Side-chain chemistry at the interface between a minibinder and an ArsR family regulator

The site on this target poses a mixed problem. Its centre is greasy, with Ile47, Leu51, Ile52 and Phe55 lying along target helices, and a binder has to cover that surface with side chains of the right size. Around it sit charges of both signs: Lys7, Lys44, Arg48 and Arg69 are positive, while Glu54 and Asp60 are negative. A strand carrying Val61 and Thr63 adds polar backbone groups. A good binder must therefore bury grease in the middle and match charge, residue by residue, at the rim.

The target is an ArsR family transcriptional regulator from Thermoprotei, a group of archaea. The binder is a minibinder of 88 residues. Every structure and every outcome below was computed by a model; none was measured in an experiment.

Target sequence: MVLKISKSNILKIILDELEEAGGAMRDKDLFEILRRDIPDLSMKEFIRYLLILEFNGCIDVSTIGENLRAVNLIKKCQEKEESSSEEES

Starting binder sequence: QFFFERFFREDSREFERRFRRFLRRVYRRILDDDDDDDDEFRVLIDLLSEFRRNNPRNFSREMVIFFHEFRKARDKREFLRVMRRFLQ

Co-folded model of the target and the binder:
Amino acid sequence: MVLKISKSNILKIILDELEEAGGAMRDKDLFEILRRDIPDLSMKEFIRYLLILEFNGCIDVSTIGENLRAVNLIKKCQEKEESSSEEES
Amino acid sequence: QFFFERFFREDSREFERRFRRFLRRVYRRILDDDDDDDDEFRVLIDLLSEFRRNNPRNFSREMVIFFHEFRKARDKREFLRVMRRFLQ
Repeated sequence: MVLKISKSNILKIILDELEEAGGAMRDKDLFEILRRDIPDLSMKEFIRYLLILEFNGCIDVSTIGENLRAVNLIKKCQEKEESSSEEES
Repeated sequence: QFFFERFFREDSREFERRFRRFLRRVYRRILDDDDDDDDEFRVLIDLLSEFRRNNPRNFSREMVIFFHEFRKARDKREFLRVMRRFLQ
């Protein structure tokens, strides 16, 4: 069952998958999961979604090996936006 | 949807601070990756171009210059140079 999925839904799916996995996943594992729902998802589109989430401060993408990246969930995605005054970071 | 619309509603100073922090993280990742098989810098260029089109106002002069210069980058090295200039 393949339904039309909006960009907003895809971003939410990524965050939900990361949370279910304990806050971290390999980018390739996450990509494979997304392709189950979005068979036409390209690697470039996937990279774009990760960049959007990283820009929003919802994930951190790090290199953990040769051609191996980890996607880490930042728990305060929603709280970080509410506590923008706390950015005295 | 919710995540995208937050960019448009942020104060210009807060947005620029967040944008610089984001670019610094991406800059370091691209700098550390000698193998550019996934063309991350190209995807970033396309994303930023789309963002600028949807939010054509309220940018500082430095932001406008950055948006103008990064689109001219022909490869990763040029793109990193543009990012470094903006981040410094």

In the starting model, binder helix 2 laid Phe15, Phe19 and Phe22 against the target's Phe55, and Phe22 also reached Leu51 and Glu54. Farther along that helix, Arg25 and Arg29 paired with target acids. Binder helix 3 added Val43, Leu44 and Leu47 over the greasy centre, with Glu40 and Glu50 facing basic target residues. An acidic loop joined the two helices. Each step below swapped one or two binder residues in the parent sequence, meaning the best design so far.

1. The first step paired two neighbouring swaps on binder helix 2, R25N and V26L. The double variant was inferior by the score, so the parent sequence stayed as it was. Arg25 had formed salt bridges with the target's Glu54 and Asp60; Asn25 held no lasting contact. Val26 had only grazed Leu51 and Glu54, and Leu26 lost even that. Asparagine carries no charge, so the loss of ion pairing probably contributed, though the two swaps were not tested apart.

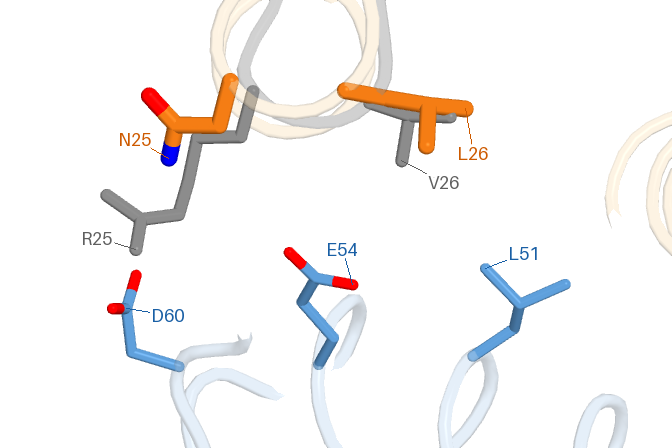
Close-up of R25N and V26L, with the old side chains gray, the new ones orange, and the target's Leu51, Glu54 and Asp60 blue. Each close-up shows one of several predicted models, with close polar atoms joined by dashes; the text goes by what most predictions agree on, which may be fewer bonds.

2. Next came F22L, a single swap in the middle of binder helix 2. It was predicted to be severely damaging and was not kept. Phe22 had packed against the target's Leu51, Glu54 and Phe55. Leu22 still touched Glu54 and Phe55 but lost Leu51, and the whole modelled pose shifted. Leucine is greasy too, so greasiness alone was evidently not enough here; the likely reason is that it lacks the size and flat ring of phenylalanine.

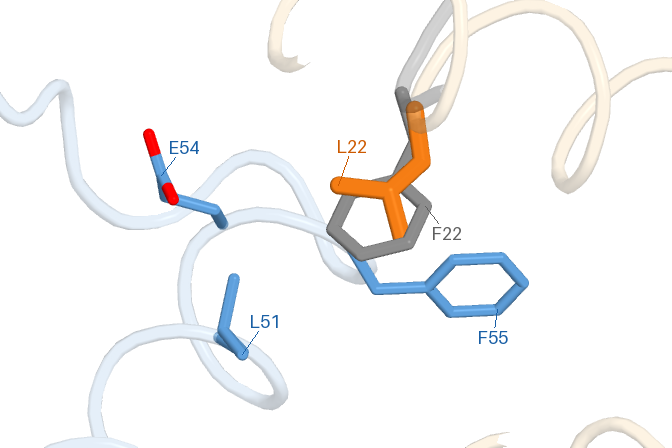
Close-up of F22L beside the target's Leu51, Glu54 and Phe55.

3. On binder helix 3, L44A cut a leucine back to a single methyl group. Predicted affinity fell sharply, and the parent sequence kept its leucine. Leu44 had rested against the target's Leu51. For the alanine variant the model gave no trustworthy arrangement, so its new contacts cannot be read. A plausible inference is that alanine was too small to cover the greasy surface that leucine had covered.

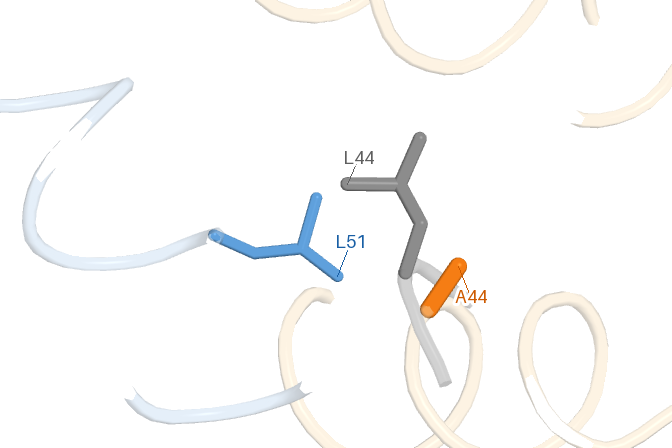
Close-up of L44A and the target's Leu51.

4. The swap D38E, at the start of binder helix 3, lengthened an acidic side chain without changing its charge. It was predicted to be tolerated, with no real change from the parent sequence, which was retained. Neither Asp38 nor Glu38 held a lasting contact with the target. Binder Phe3, far along the chain, picked up contacts with Leu11 and Leu53 in the new model, yet the outcome did not move. A position that touches nothing has little to lose from a conservative swap.

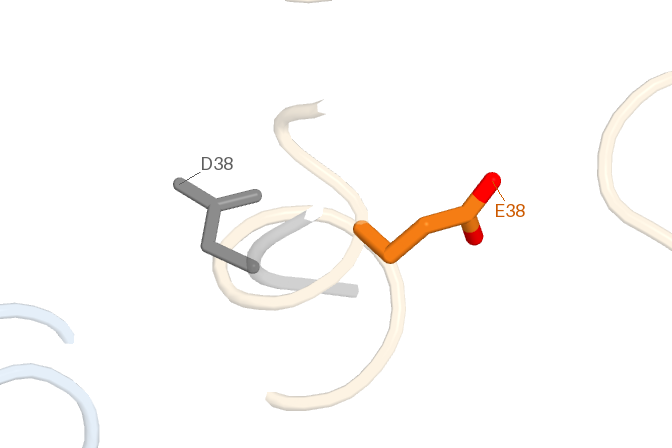
Close-up of D38E, with the old binder laid onto the new pose and no target residue close enough to be drawn.

5. Two distant positions changed together in this step: F3I in the loop near the binder's start, and D39S at the beginning of helix 3. By the score the pair was level with the parent sequence, and neither swap was carried forward. Phe3 had only brushed the target's Asn56, and Ile3 held nothing steady. Asp39 had grazed Lys44; Ser39 grazed Ile47 instead. The backbone of binder Arg29 also gained a hydrogen bond to Thr63. With such slight contacts before and after, a flat result is unsurprising.

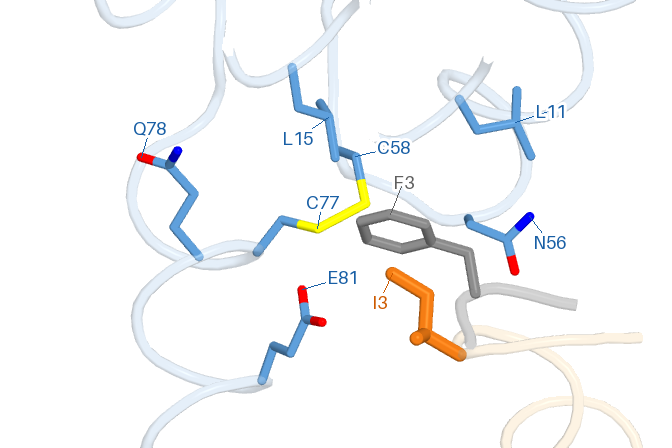
Close-up of F3I, with target residues including Leu11, Asn56 and Cys77.

6. What happens when a charged residue at the edge of the greasy patch turns aromatic? The swap was R18F, on binder helix 2, and predicted affinity stayed about the same, so Arg18 remained. The arginine had lightly touched the target's Phe55, Asn56 and Gly57, while Phe18 packed firmly on all three. Binder Glu40 also gained a contact with Leu51. The fuller packing brought no predicted gain, and the contacts do not show why.

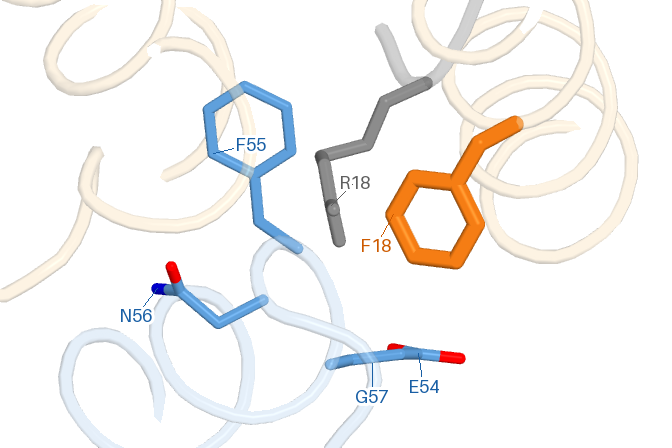
Close-up of R18F with the target's Glu54, Phe55, Asn56 and Gly57.

7. This step joined R29E, late in binder helix 2, to E50P, within helix 3. The pair was predicted to be highly damaging and was dropped. Arg29 had done several jobs at once: a salt bridge with the target's Glu54, a side-chain hydrogen bond to the backbone of Val61, and packing on Val61 and Arg69. Glu50 had paired with Lys7 and Arg48. The model offered no reliable placement for either new residue. Reversing the charge opposite Glu54 would be expected to hurt, but the damage cannot be divided between the two swaps.

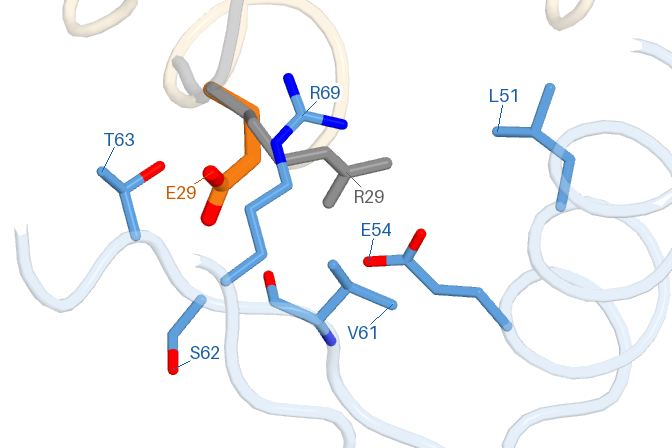
Close-up of R29E, with the variant laid onto the earlier design's pose, near the target's Glu54, Val61, Thr63 and Arg69.

8. F3Y returned to the loop near the binder's start and added a hydroxyl group to the ring. The swap was predicted to be neutral, leaving the parent sequence in place. Phe3 had skimmed the target's Asn56; Tyr3 packed on Cys77 instead, and the backbone of Arg29 again gained a hydrogen bond to Thr63. Together with F3I, this suggests that position 3 is permissive, although the isoleucine was tested alongside a second swap.

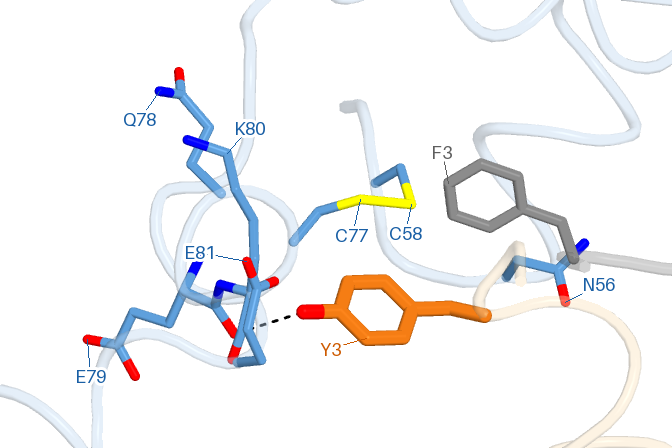
Close-up of F3Y with target residues including Asn56, Cys77 and Gln78.

9. In the acidic loop between binder helices 2 and 3, D35S replaced a charged side chain with a small neutral one. The variant was superior by the score and became the new parent sequence. The contacts do not explain this: Asp35 had barely reached the target's Asn67, and Ser35 did the same. One possibility is that removing a negative charge from a crowded run of aspartates eased repulsion within the binder itself, but that is only an inference.

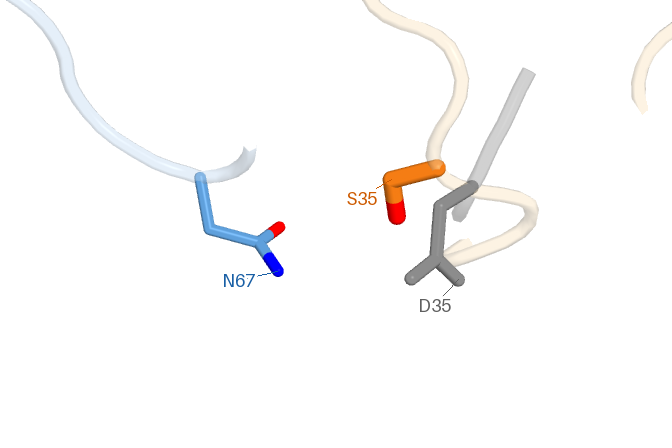
Close-up of D35S and the target's Asn67.

10. With Ser35 in place, two phenylalanines were swapped at once, F4Y in the loop near the binder's start and F22T on helix 2. The double variant was predicted to bind more weakly, and the parent sequence stood. Tyr4 kept the contact of Phe4 with the target's Ile52 and added packing on, and a hydrogen bond to, Lys7. Thr22 kept Glu54 and Phe55, with a side-chain hydrogen bond to the backbone of Glu54, but lost Leu51, just as Leu22 had. The small, polar threonine probably covered the greasy surface less well, though the swap at position 4 clouds the comparison.

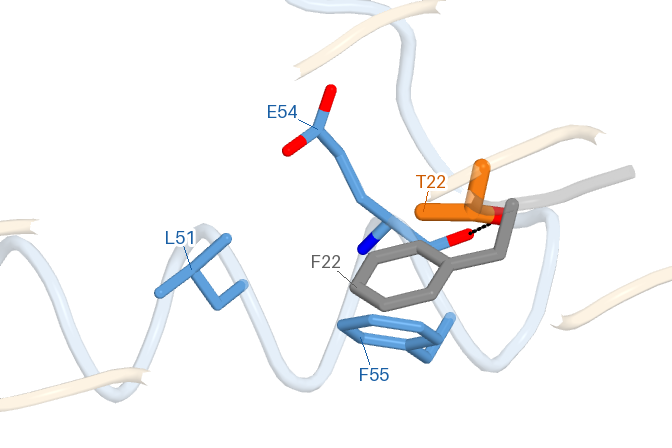
Close-up of F22T with the target's Leu51, Glu54 and Phe55.

11. F7L, on binder helix 1, was combined with R18N on helix 2. Predicted affinity neither rose nor fell noticeably, and both original residues were retained. Phe7 had packed on the target's Phe55; Leu7 did so too and also met Asn56. Arg18 and Asn18 both rested on Phe55. Since the main contacts survived, the flat outcome makes sense. It also fits the R18F result, in which position 18 accepted a very different side chain.

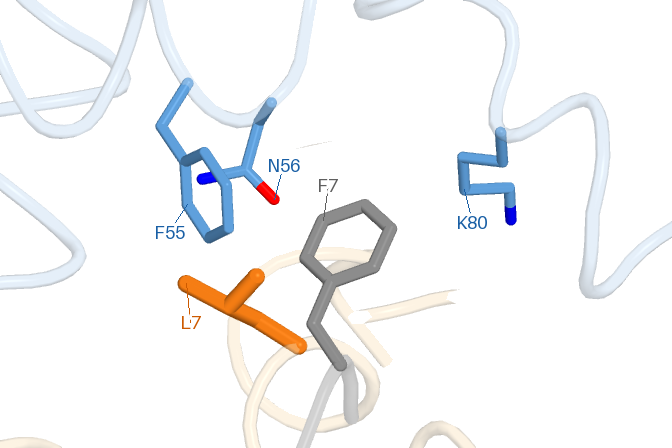
Close-up of F7L with the target's Phe55, Asn56 and Lys80.

12. Two more helix 2 positions changed here, F15Y and R21M. The pair was predicted to be tolerated, with no clear difference, and was not carried forward. Phe15 had packed on the target's Phe55, a contact that Tyr15 did not keep. Position 21 held no lasting contact with either side chain. Binder Arg25 meanwhile formed a salt bridge with Glu54, which may have offset the lost packing.

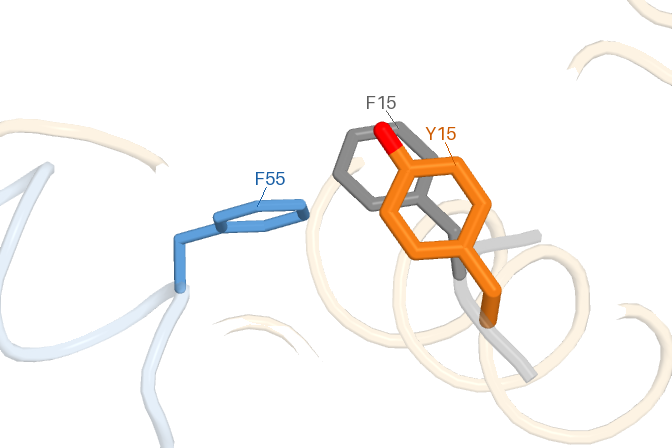
Close-up of F15Y and the target's Phe55.

13. R29K kept a positive charge on binder helix 2 but changed the group that carried it. It was predicted to be very damaging, and Arg29 stayed. Lys29 still formed the salt bridge with the target's Glu54, still packed on Val61, and still made the backbone hydrogen bond to Thr63. What went missing was the side-chain hydrogen bond to the backbone of Val61 and the packing on Arg69. As a lone swap this is informative: positive charge was not sufficient, and arginine's broader, flatter head group was probably what mattered.

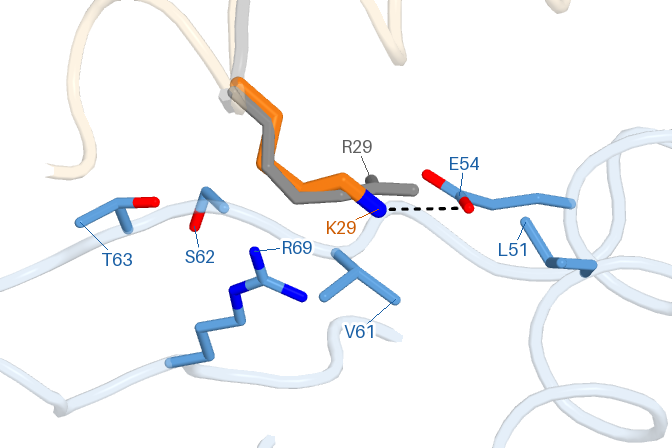
Close-up of R29K with the target's Glu54, Val61, Thr63 and Arg69.

14. F7Y on binder helix 1 was tried with E40K on helix 3. Predicted affinity dropped steeply, so the parent sequence was unchanged. Tyr7 kept the packing on the target's Phe55 and added Asn56. Glu40 had packed on Ile47 and paired with Arg69, whereas Lys40 lost both contacts and placed a positive charge near that same arginine. Like charges repel, which makes the swap at position 40 the likelier culprit, but the two were never separated.

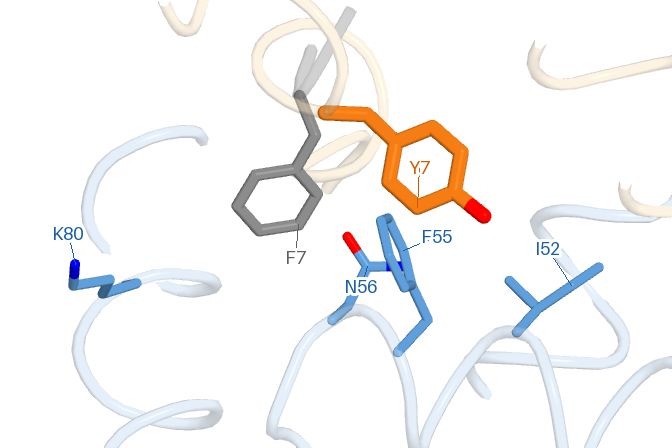
Close-up of F7Y with the target's Ile52, Phe55, Asn56 and Lys80.

15. This step combined F4T, in the loop near the binder's start, with D33E, in the acidic loop after helix 2. The double variant was predicted to be advantageous and became the parent sequence. Phe4 had packed on the target's Ile52, and Thr4 held no lasting contact. Asp33 had paired with Arg69; Glu33 kept that salt bridge while adding packing on, and a hydrogen bond to, Thr63. The longer acid could plausibly reach more of the target, yet the share owed to each swap is unknown.

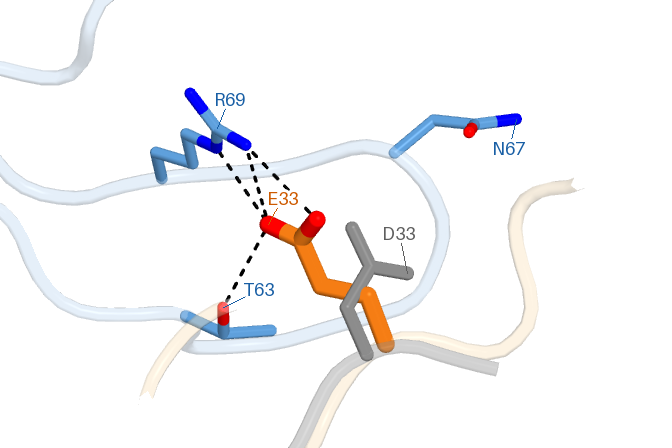
Close-up of D33E with the target's Thr63, Asn67 and Arg69.

16. Positions 7 and 40 changed together once more, this time as F7E and E40Y. The variant was inferior by the score, and the parent sequence was kept. Phe7 had packed on the target's Asn56, while Glu7 held nothing steady. Tyr40 still packed on Ile47 and gained Leu51, but it could not replace the salt bridge between Glu40 and Arg69. New contacts from binder Thr4 to Ile52 and Glu5 to Ser8 did not make up the difference. Losing a charge pair may explain part of the fall; the pairing of swaps prevents a firmer claim.

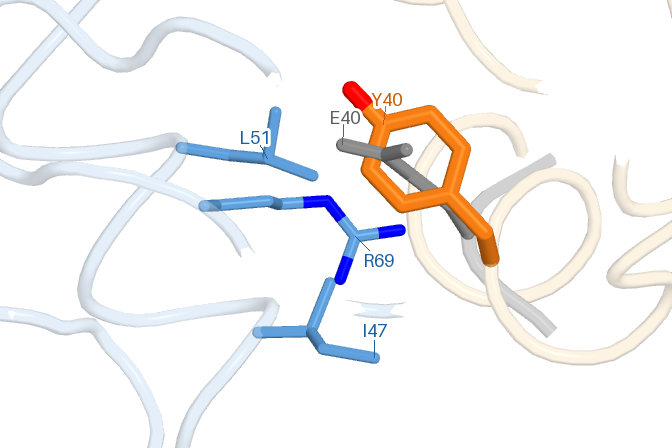
Close-up of E40Y with the target's Ile47, Leu51 and Arg69.

The best design overall was therefore the one from step 15, which carries F4T, D33E and D35S and is predicted to bind more tightly than the starting sequence.

Final binder sequence: QFFTERFFREDSREFERRFRRFLRRVYRRILDEDSDDDDEFRVLIDLLSEFRRNNPRNFSREMVIFFHEFRKARDKREFLRVMRRFLQ

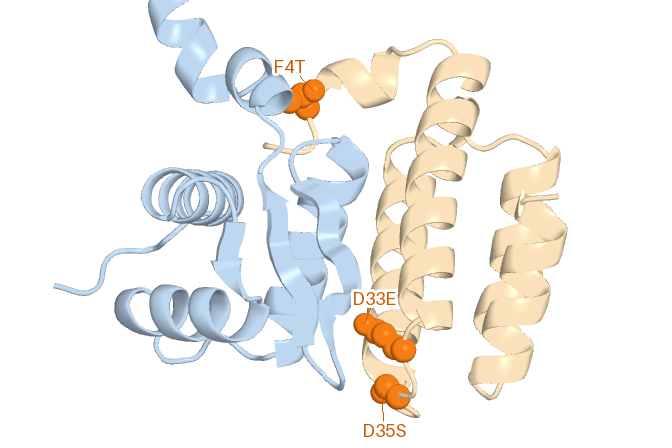
The whole final complex, with the target pale blue, the binder pale orange, and the side chains that differ from the start shown as orange spheres.

What does this target want from a binder? The predictions favor a greasy centre that fits closely. Position 22 calls for a full aromatic ring against Leu51, Glu54 and Phe55: leucine was severely damaging there, and threonine did poorly alongside another swap. Position 44 needs more bulk than alanine over Leu51. Val43 and Leu47 cover the same patch in the final model, but they were never varied.

At the rim, the predictions favor specific partners over charge alone. Position 29 wants arginine, which reaches Glu54, the backbone of Val61 and Arg69 together; lysine failed on its own. Position 40 appears to want an acid facing Arg69, since lysine and tyrosine both did worse, each alongside a swap at position 7. An acid at position 33 also faces Arg69, and glutamate there belonged to an improved pair. Arg25 may help against Glu54 and Asp60, on the evidence of one double swap.

Other positions look more forgiving. Position 3 accepted isoleucine and tyrosine, position 18 accepted phenylalanine and asparagine, and position 38 accepted glutamate, with some of these tested only in pairs. The loop swap D35S is a reminder that a predicted gain can come without any new contact. The things to avoid are shrinking the greasy core, placing a positive charge opposite Arg69 at position 40, and assuming that side chains of like charge are interchangeable.